How do you cover an oily patch of protein when there are charges of both signs all around it? That is the problem at this site on a SecC motif-containing protein from Aeromonadaceae. Helices and strands bring together aromatic and aliphatic side chains, with glutamates, arginines and histidines close by. Our binder is a nanobody, and both chains are numbered sequentially, without antibody conventions. The structures and effects on binding I describe are a model's computed estimates, presumably sensible, and none has been measured.

Here is the target: MQCHCDSKQPFPDCCQPFLEGRLEAPDPLTLMRSRYSAYCTGAGEYLVHTWHPDTLEKLDAATLRESGLSTEWLGLNIVFSRGTPADTEGEVEFKVRYREHDRVVLLHERSRFVRFEGRWVYHSGLHNPPKTGPNQPCPCHSGKKYKHCCNRR

And here is the starting nanobody: QVKLQQSGGGLVQPGGSLRLSCAASESLFINNRMGWYRQAPGNQRELVATIYTEDDTNYADSVKGRFTISRDNAKNTVYLQMNNLEPGDTAVYYCNLRKPEFGLVIRRYWGQGTQVTVSS

A model of the two together, with the target as the first chain:
Amino acid sequence: MQCHCDSKQPFPDCCQPFLEGRLEAPDPLTLMRSRYSAYCTGAGEYLVHTWHPDTLEKLDAATLRESGLSTEWLGLNIVFSRGTPADTEGEVEFKVRYREHDRVVLLHERSRFVRFEGRWVYHSGLHNPPKTGPNQPCPCHSGKKYKHCCNRR
Amino acid sequence: QVKLQQSGGGLVQPGGSLRLSCAASESLFINNRMGWYRQAPGNQRELVATIYTEDDTNYADSVKGRFTISRDNAKNTVYLQMNNLEPGDTAVYYCNLRKPEFGLVIRRYWGQGTQVTVSS
């Protein structure tokens, strides 16, 4: 079975080791992909473990499992990401599609990720973030213009 | 936590009209999807209508042309105008709010239900 996260790799060779606790995500991009797969498979404990406690609020593993499994996820598209294994903060901007009855919903979020107790966790997000202009610095912090970096086809 | 309070149901004769209301306890943002579902005894809950904006609505085939969904953002309220009612419209009607939260959580909120009965 191909992994849910659109890596084109088999699930056992991609997100499954992270969901099962055998590997720890080394950067925000990997964490975002694994968390998307966690929603698709109902891995609620993984979602709680990778969520900053200050922003988790009253969500628990059972609630996250039900939210994920009751949603027909149609795909993940990464717009950009920043954060290396040496960093303590990063971002991932993504688009997710899911089905509601006869309609496809597009969810566009820019998510903040941070180190918490040595591991990467999801902290918070911004829906429908402002569009980055092609001549502006790339939000991945490569030092290049957006059109010459993450917006390059 | 959003709470949805419904009103406006009742008993009506075939061909009659009813208007259902659903008031939200918090502001409704334009990108939140509201909807009406209904459930007759022994059946699964089925979609009746959804709305994002006055120009972005969707209806089940069985109610097109008879039912109109609308929203009043100042009152945090969504409405379902039901005209030319038929006995097949008899059901408990539920208001629904689907609210995407951060981190890919899709929260779903339901109103308490309103009985609509169409009988001769």

At the outset, the binder's CDR3 lays L104 against the target's M32, Y36, Y39, F94, V96 and L107, while CDR1, CDR2 and the framework meet the target's E100 to R103 stretch. Edits always refer to the binder. We compare each variant with the current lead, beginning with this design.

## Variant 1: R33E and F102H

Together, R33E and F102H are predicted to be harmless. In CDR1, reversing the charge trades a salt bridge with target E100 for one with target R103. In CDR3, phenylalanine lies against the target's E109, G125, L126 and H127, whereas histidine meets its W51 and hydrogen bonds to its Y122. The edits could be offsetting each other, and we keep neither.

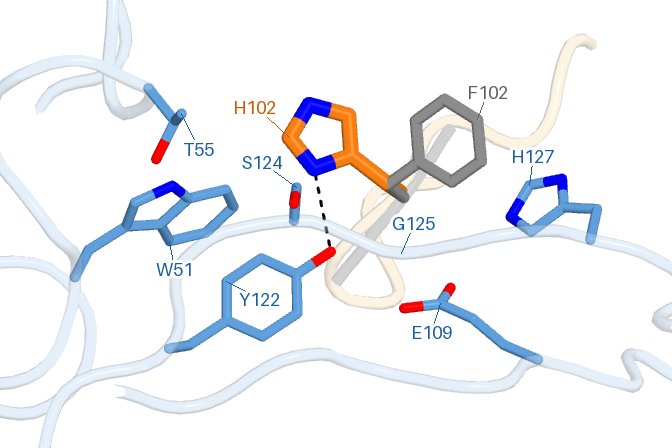
F102H is shown near target W51, Y122 and H127, with the old side chain gray, the new one orange and target residues blue. These views use one predicted model apiece and draw its polar contacts as dashes; the text counts only contacts that most of the models share.

## Variant 2: Y52W

Y52W comes out about level in the prediction. This CDR2 tyrosine rests against target R103, and tryptophan does the same while also reaching target V105. Either ring seems to suit the arginine, so tyrosine stays.

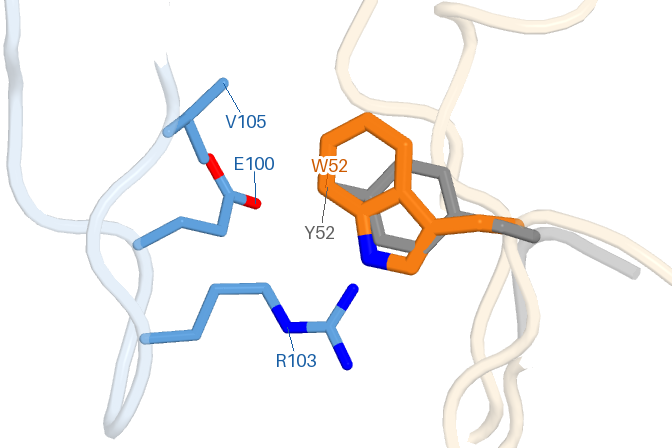
Y52W is shown with target E100, R103 and V105.

## Variant 3: F102P

F102P is predicted to boost binding. Proline retains the target's G125 and H127 but gives up its E109 and L126. Nearby, binder V105 picks up target L59, and binder E101 loses a backbone hydrogen bond to target H127. Why would a smaller residue do better? Proline restricts the backbone, so it may hold CDR3 in a shape that fits. This becomes the current lead.

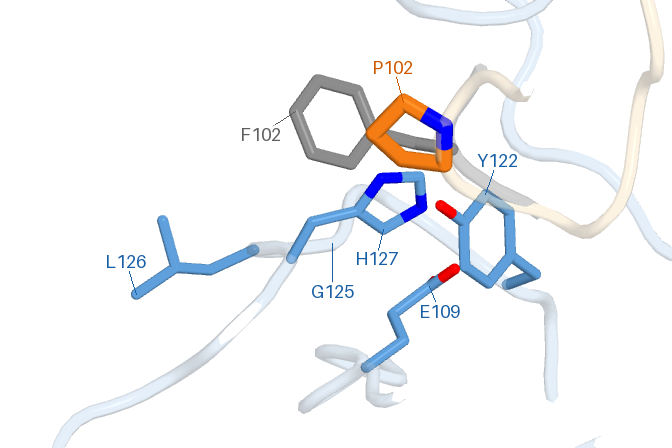
F102P is shown with target E109, Y122, G125, L126 and H127.

## Variant 4: R98F

With R98F, predicted binding hardly moves. This CDR3 position loses its salt bridge to target E100, though the ring still lies against that residue. Hydrogen bonds appear from binder N58 to target D102 and from binder R108 to target T71. The salt bridge may be worth little, or these may compensate. We stay with arginine.

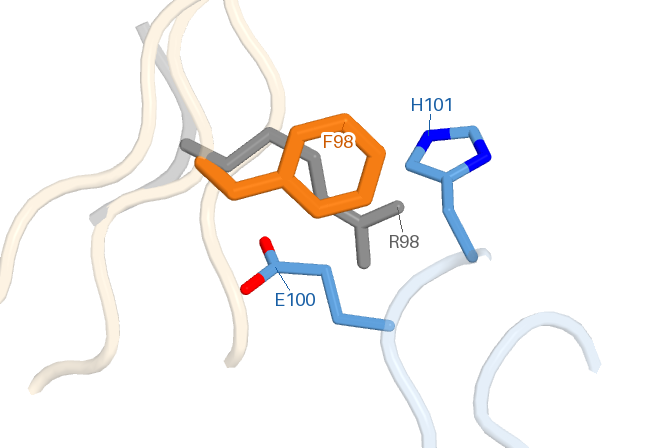
R98F is shown beside target E100 and H101.

## Variant 5: G103L

G103L is predicted to be very harmful. In the current lead, this CDR3 glycine hydrogen bonds through its backbone to the target's Y39, E109 and Y122. With leucine, the complex cannot be placed reliably, so we have no new contacts to read. I suspect that such a close backbone approach leaves little room for a side chain. Glycine stays.

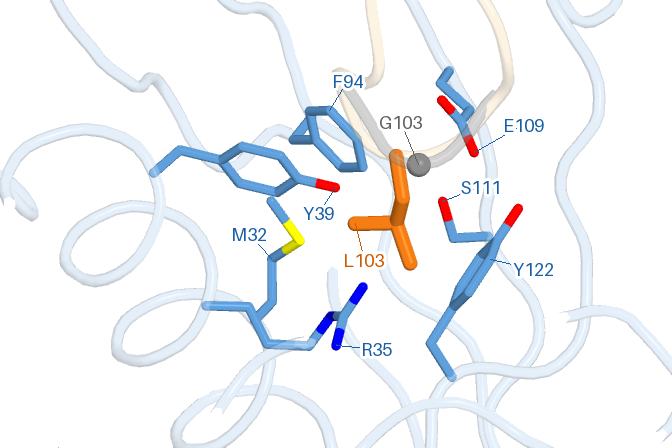
G103L is shown among target M32, R35, Y39, E109 and Y122.

## Variant 6: E54D and V105Y

The combination of E54D and V105Y is predicted to bind better. In CDR2, E54 has no lasting partner, while the shorter aspartate forms a salt bridge with target R103. In CDR3, valine touches the target's W51 and L59. Tyrosine leaves W51 and spreads across the target's L59 and its helical T63, L64 and S67. Both the charge pairing and the broader cover are plausible gains, and we cannot divide the credit. Both edits enter the current lead.

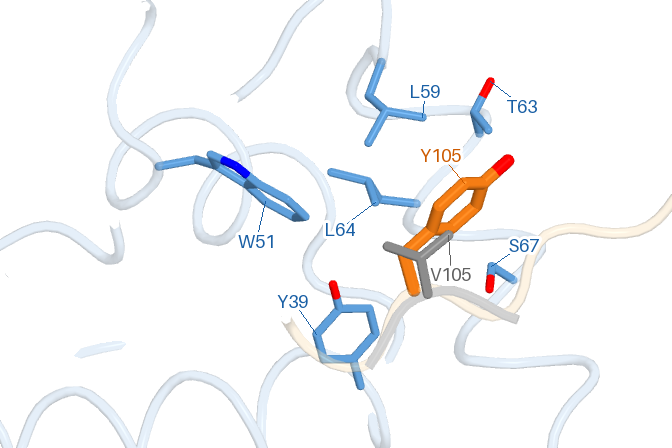
V105Y is shown with target W51, L59, T63, L64 and S67.

## Variant 7: R33K and G103E

R33K with G103E comes out far behind in the prediction. Lysine preserves the salt bridge to target E100 but loses a hydrogen bond to target H101. The glutamate looks well connected: it touches the target's M32, Y39 and Y122, forms a salt bridge with its R35, and retains backbone bonds to its E109 and Y122.

But look at the neighbors. Binder P102 shifts from target G125 and H127 to W51 and L59, and binder I106 leaves target W73. Given the leucine result, I suspect a side chain at 103 displaces the loop, although R33K may contribute. Neither edit is kept.

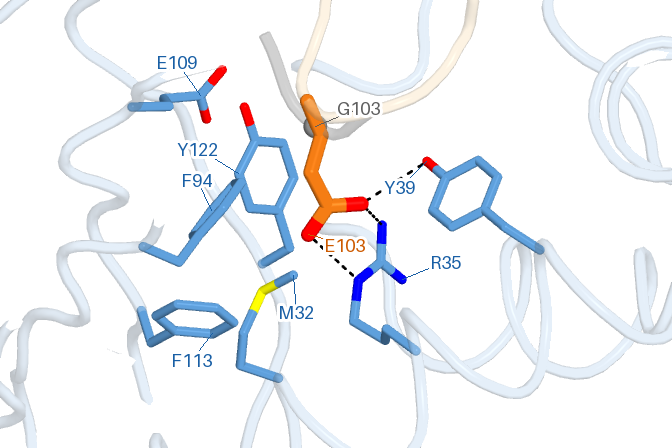
G103E is shown among target M32, R35, Y39, E109 and Y122.

## Variant 8: F29N

For F29N, the prediction is a large boost in binding. Neither residue at this CDR1 position holds a contact with the target, so the changes are all around it. Binder I30 gains a backbone hydrogen bond to target R103. Binder N31 settles against target V105 and hydrogen bonds to the backbone of target L106, while framework L47 lets go of target H101. Replacing the bulky ring may free CDR1 to lie along the target's strand. This is now the current lead.

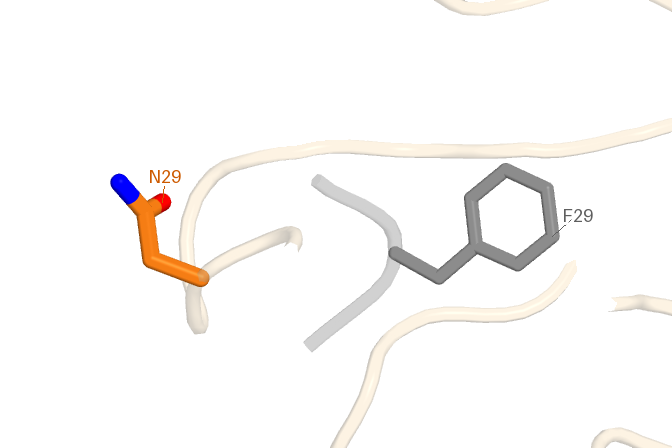
F29N is shown with the old binder laid onto the new pose and no target residue near enough to draw.

## Variant 9: R33V

R33V is predicted to diminish binding. Valine still touches target E100, as arginine does, and binder L47 and T50 now meet target H101. However, the contacts from binder I30 and N31 to the target's strand disappear. A short, branched side chain may support this CDR1 arrangement less well than a long, charged one. We keep R33.

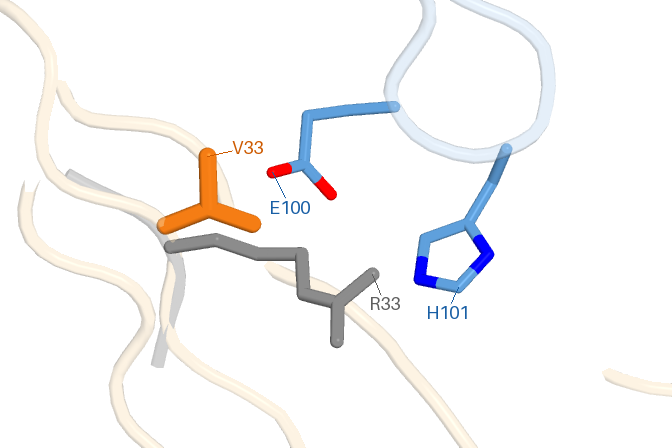
R33V is shown beside target E100 and H101.

## Variant 10: E101L

E101L is predicted to make no real difference. Glutamate and leucine alike only graze the target's E109 and H127, which probably explains why this CDR3 position can lose its charge so easily. The current lead stands.

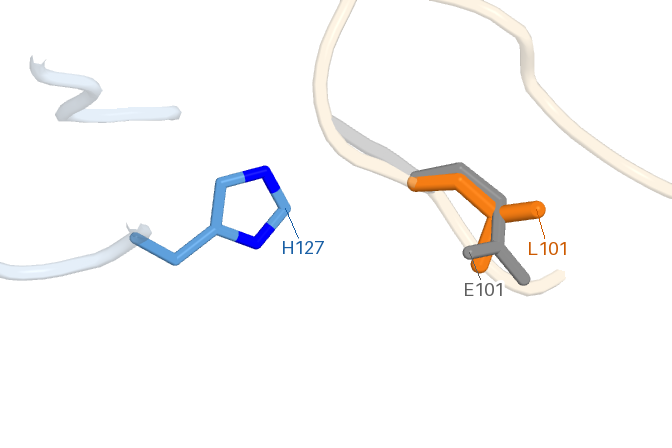
E101L is shown near target H127.

## Variant 11: L104Y

The L104Y variant is predicted to bind much worse. Leucine nestles among the target's Y39, W73, F94 and V96. Tyrosine reaches target M32 and keeps the others except W73. The contacts alone hardly explain so large a drop, but a rigid ring with a polar tip may fit this oily pocket poorly. Leucine stays.

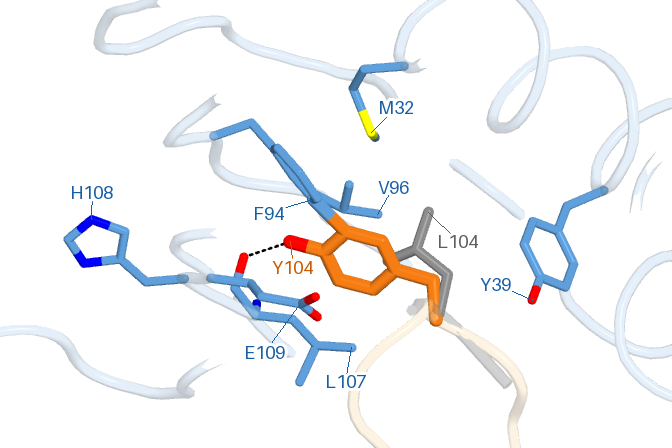
L104Y is shown among target M32, Y39, F94 and V96.

## Variant 12: Y52R

Y52R is predicted to diminish binding sharply. In the current lead, this tyrosine hydrogen bonds to target E100 and lies against target R103, whereas arginine finds no stable partner. Binder I30 and N31 also lose their hold on the strand, and new bonds from binder N31 to target H127 and binder Y37 to target H101 do not make up for it. Losing the ring and putting a positive charge beside target R103 could both matter. We discard the edit.

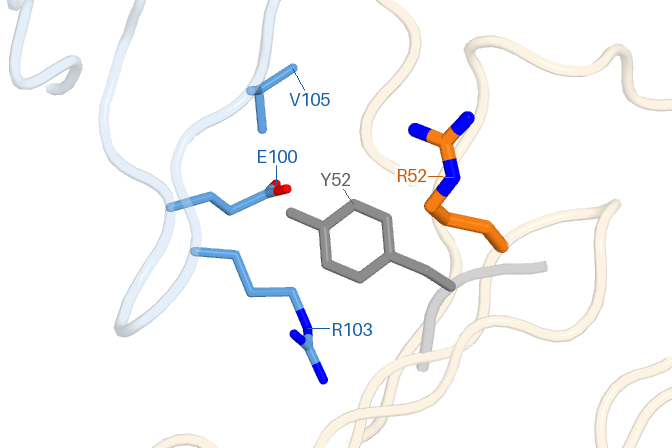
Y52R is shown with target E100, R103 and V105.

## Variant 13: L104A

L104A comes out behind in the prediction. Alanine touches only target Y39, giving up leucine's contacts with the target's W73, F94 and V96. Binder N31 also loses target L107, and binder I106 loses target T71. Alanine probably leaves the pocket underfilled. Together with the tyrosine result, this suggests a need for a mid-sized hydrophobic residue, and we retain leucine.

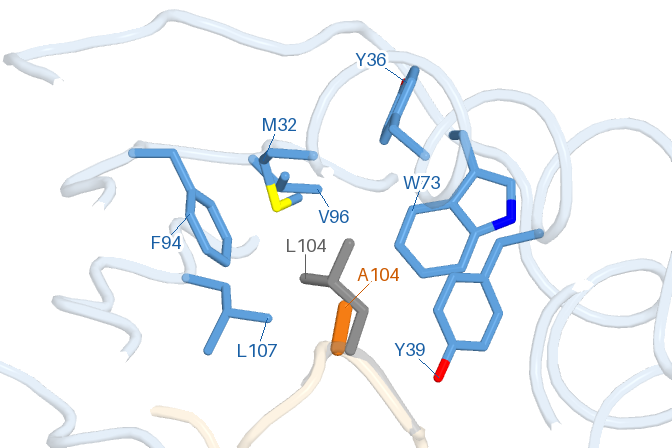
L104A is shown among target Y39, W73, F94 and V96.

## Variant 14: D55G

The prediction rates D55G as harmless. Neither aspartate nor glycine engages the target consistently, even though this CDR2 position lies between binder D54 and D56, which both pair with target R103. With nothing gained, D55 remains.

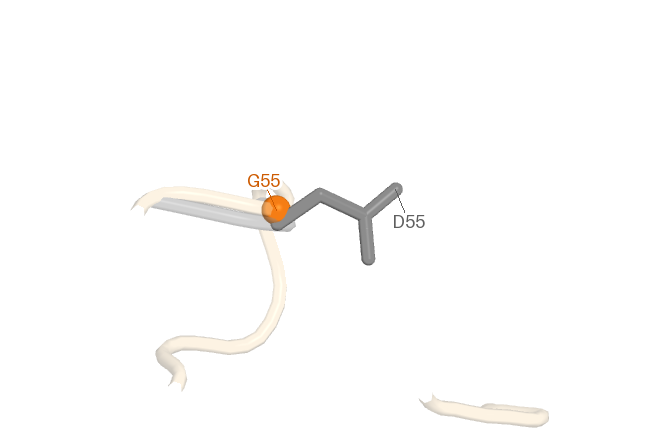
D55G is shown with no target residue near enough to draw.

## Variant 15: P102G

P102G is predicted to be harmful. Proline rests against the target's G125 and H127 and makes a backbone hydrogen bond to its Y122. Glycine merely brushes the target's W51, E109, Y122 and H127, although binder L104 gains target M32. Glycine offers less surface and more flexibility, which fits the idea that proline steadies this loop. Proline stays.

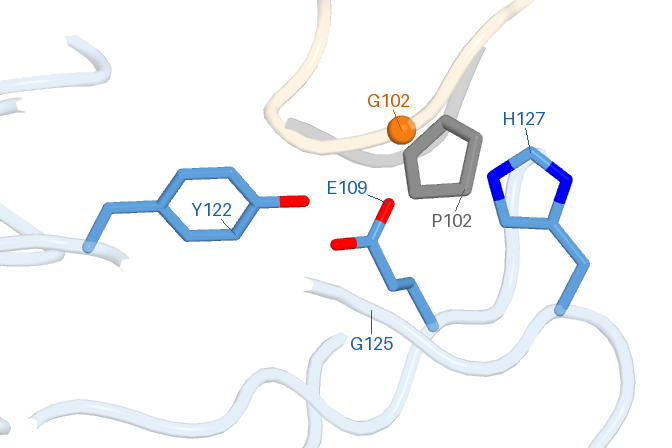
P102G is shown with target E109, Y122, G125 and H127.

## Variant 16: Y52W and E101L

Combining Y52W and E101L leaves predicted binding about the same. Tryptophan gives up tyrosine's hydrogen bond to target E100 but lies against the target's E100, R103 and V105, while binder N58 loses target H101. Leucine at 101 remains as peripheral as glutamate. Each edit was neutral alone, and we adopt neither now.

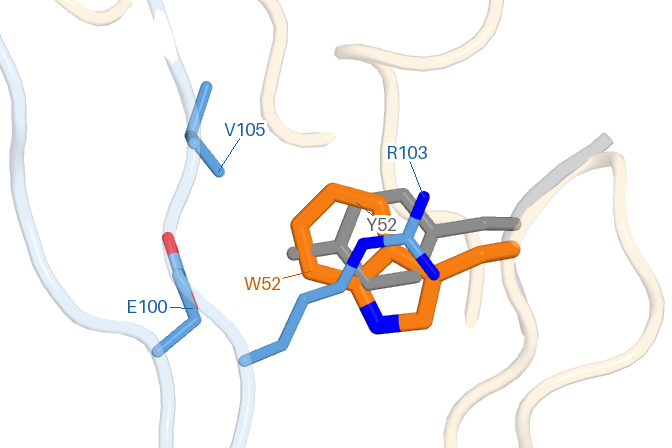
Y52W is shown beside target E100, R103 and V105.

## Variant 17: Y105F

Y105F is predicted to bind about as well as the current lead. Phenylalanine covers the same target residues, L59, T63, L64 and S67, although a backbone hydrogen bond to target Y39 drops out and binder N31 loses target L107. The hydroxyl therefore seems dispensable, with the ring providing the cover. We keep tyrosine.

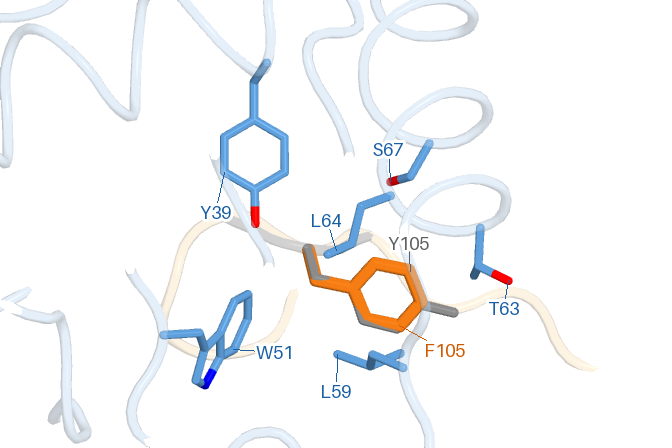
Y105F is shown with target Y39, L59, T63, L64 and S67.

## Variant 18: N58Y

N58Y comes out neither ahead nor behind in the prediction. Both side chains at this CDR2 position lean on target H101, and binder Y52 picks up target V105. There seems to be room for a ring but no reward for it, so asparagine stays.

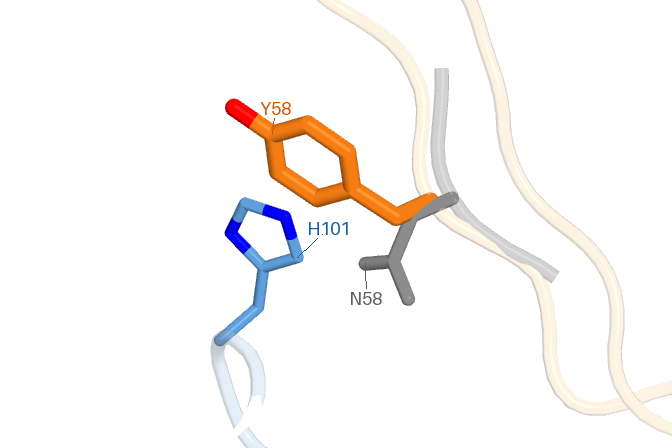
N58Y is shown beside target H101.

## What the predictions favor

The best design overall is variant 8, which carries F29N, E54D, F102P and V105Y. It is predicted to bind far better than the starting nanobody, and its interface is modelled with confidence.

Here is its sequence: QVKLQQSGGGLVQPGGSLRLSCAASESLNINNRMGWYRQAPGNQRELVATIYTDDDTNYADSVKGRFTISRDNAKNTVYLQMNNLEPGDTAVYYCNLRKPEPGLYIRRYWGQGTQVTVSS

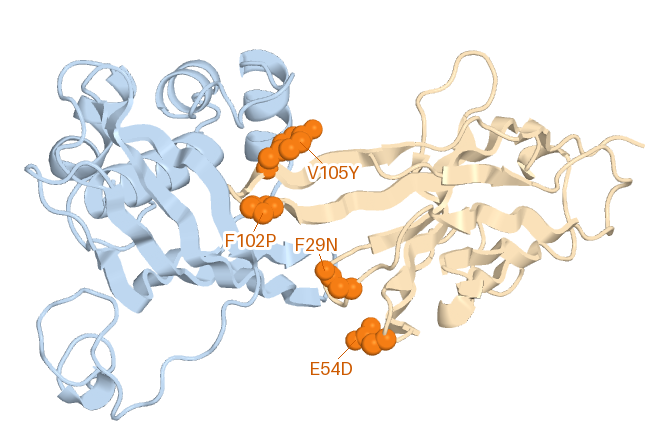
The final complex shows the target in pale blue and the binder in pale orange, with side chains that differ from the start as orange spheres.

So what does this target want? In CDR3, the predictions favor proline at 102, against target G125 and H127, and glycine at 103, whose backbone bonds to target Y39, E109 and Y122. They favor leucine at 104, in the pocket of target Y39, W73, F94 and V96. At 105, either tyrosine or phenylalanine covers the surface from target L59 to S67.

Around target R103, they favor an aromatic ring at binder position 52, with aspartates at 54 and 56 supplying opposite charge, though neither aspartate was tested alone. In CDR1, they favor asparagine over phenylalanine at 29 and arginine over valine at 33, apparently so that binder I30 and N31 can reach the target's strand. Binder positions 55, 58, 98 and 101 tolerate the substitutions tried.

Finally, the predictions advise against glycine at 102, a bulky or charged side chain at 103, a residue as small as alanine or as large as tyrosine at 104, and arginine at 52.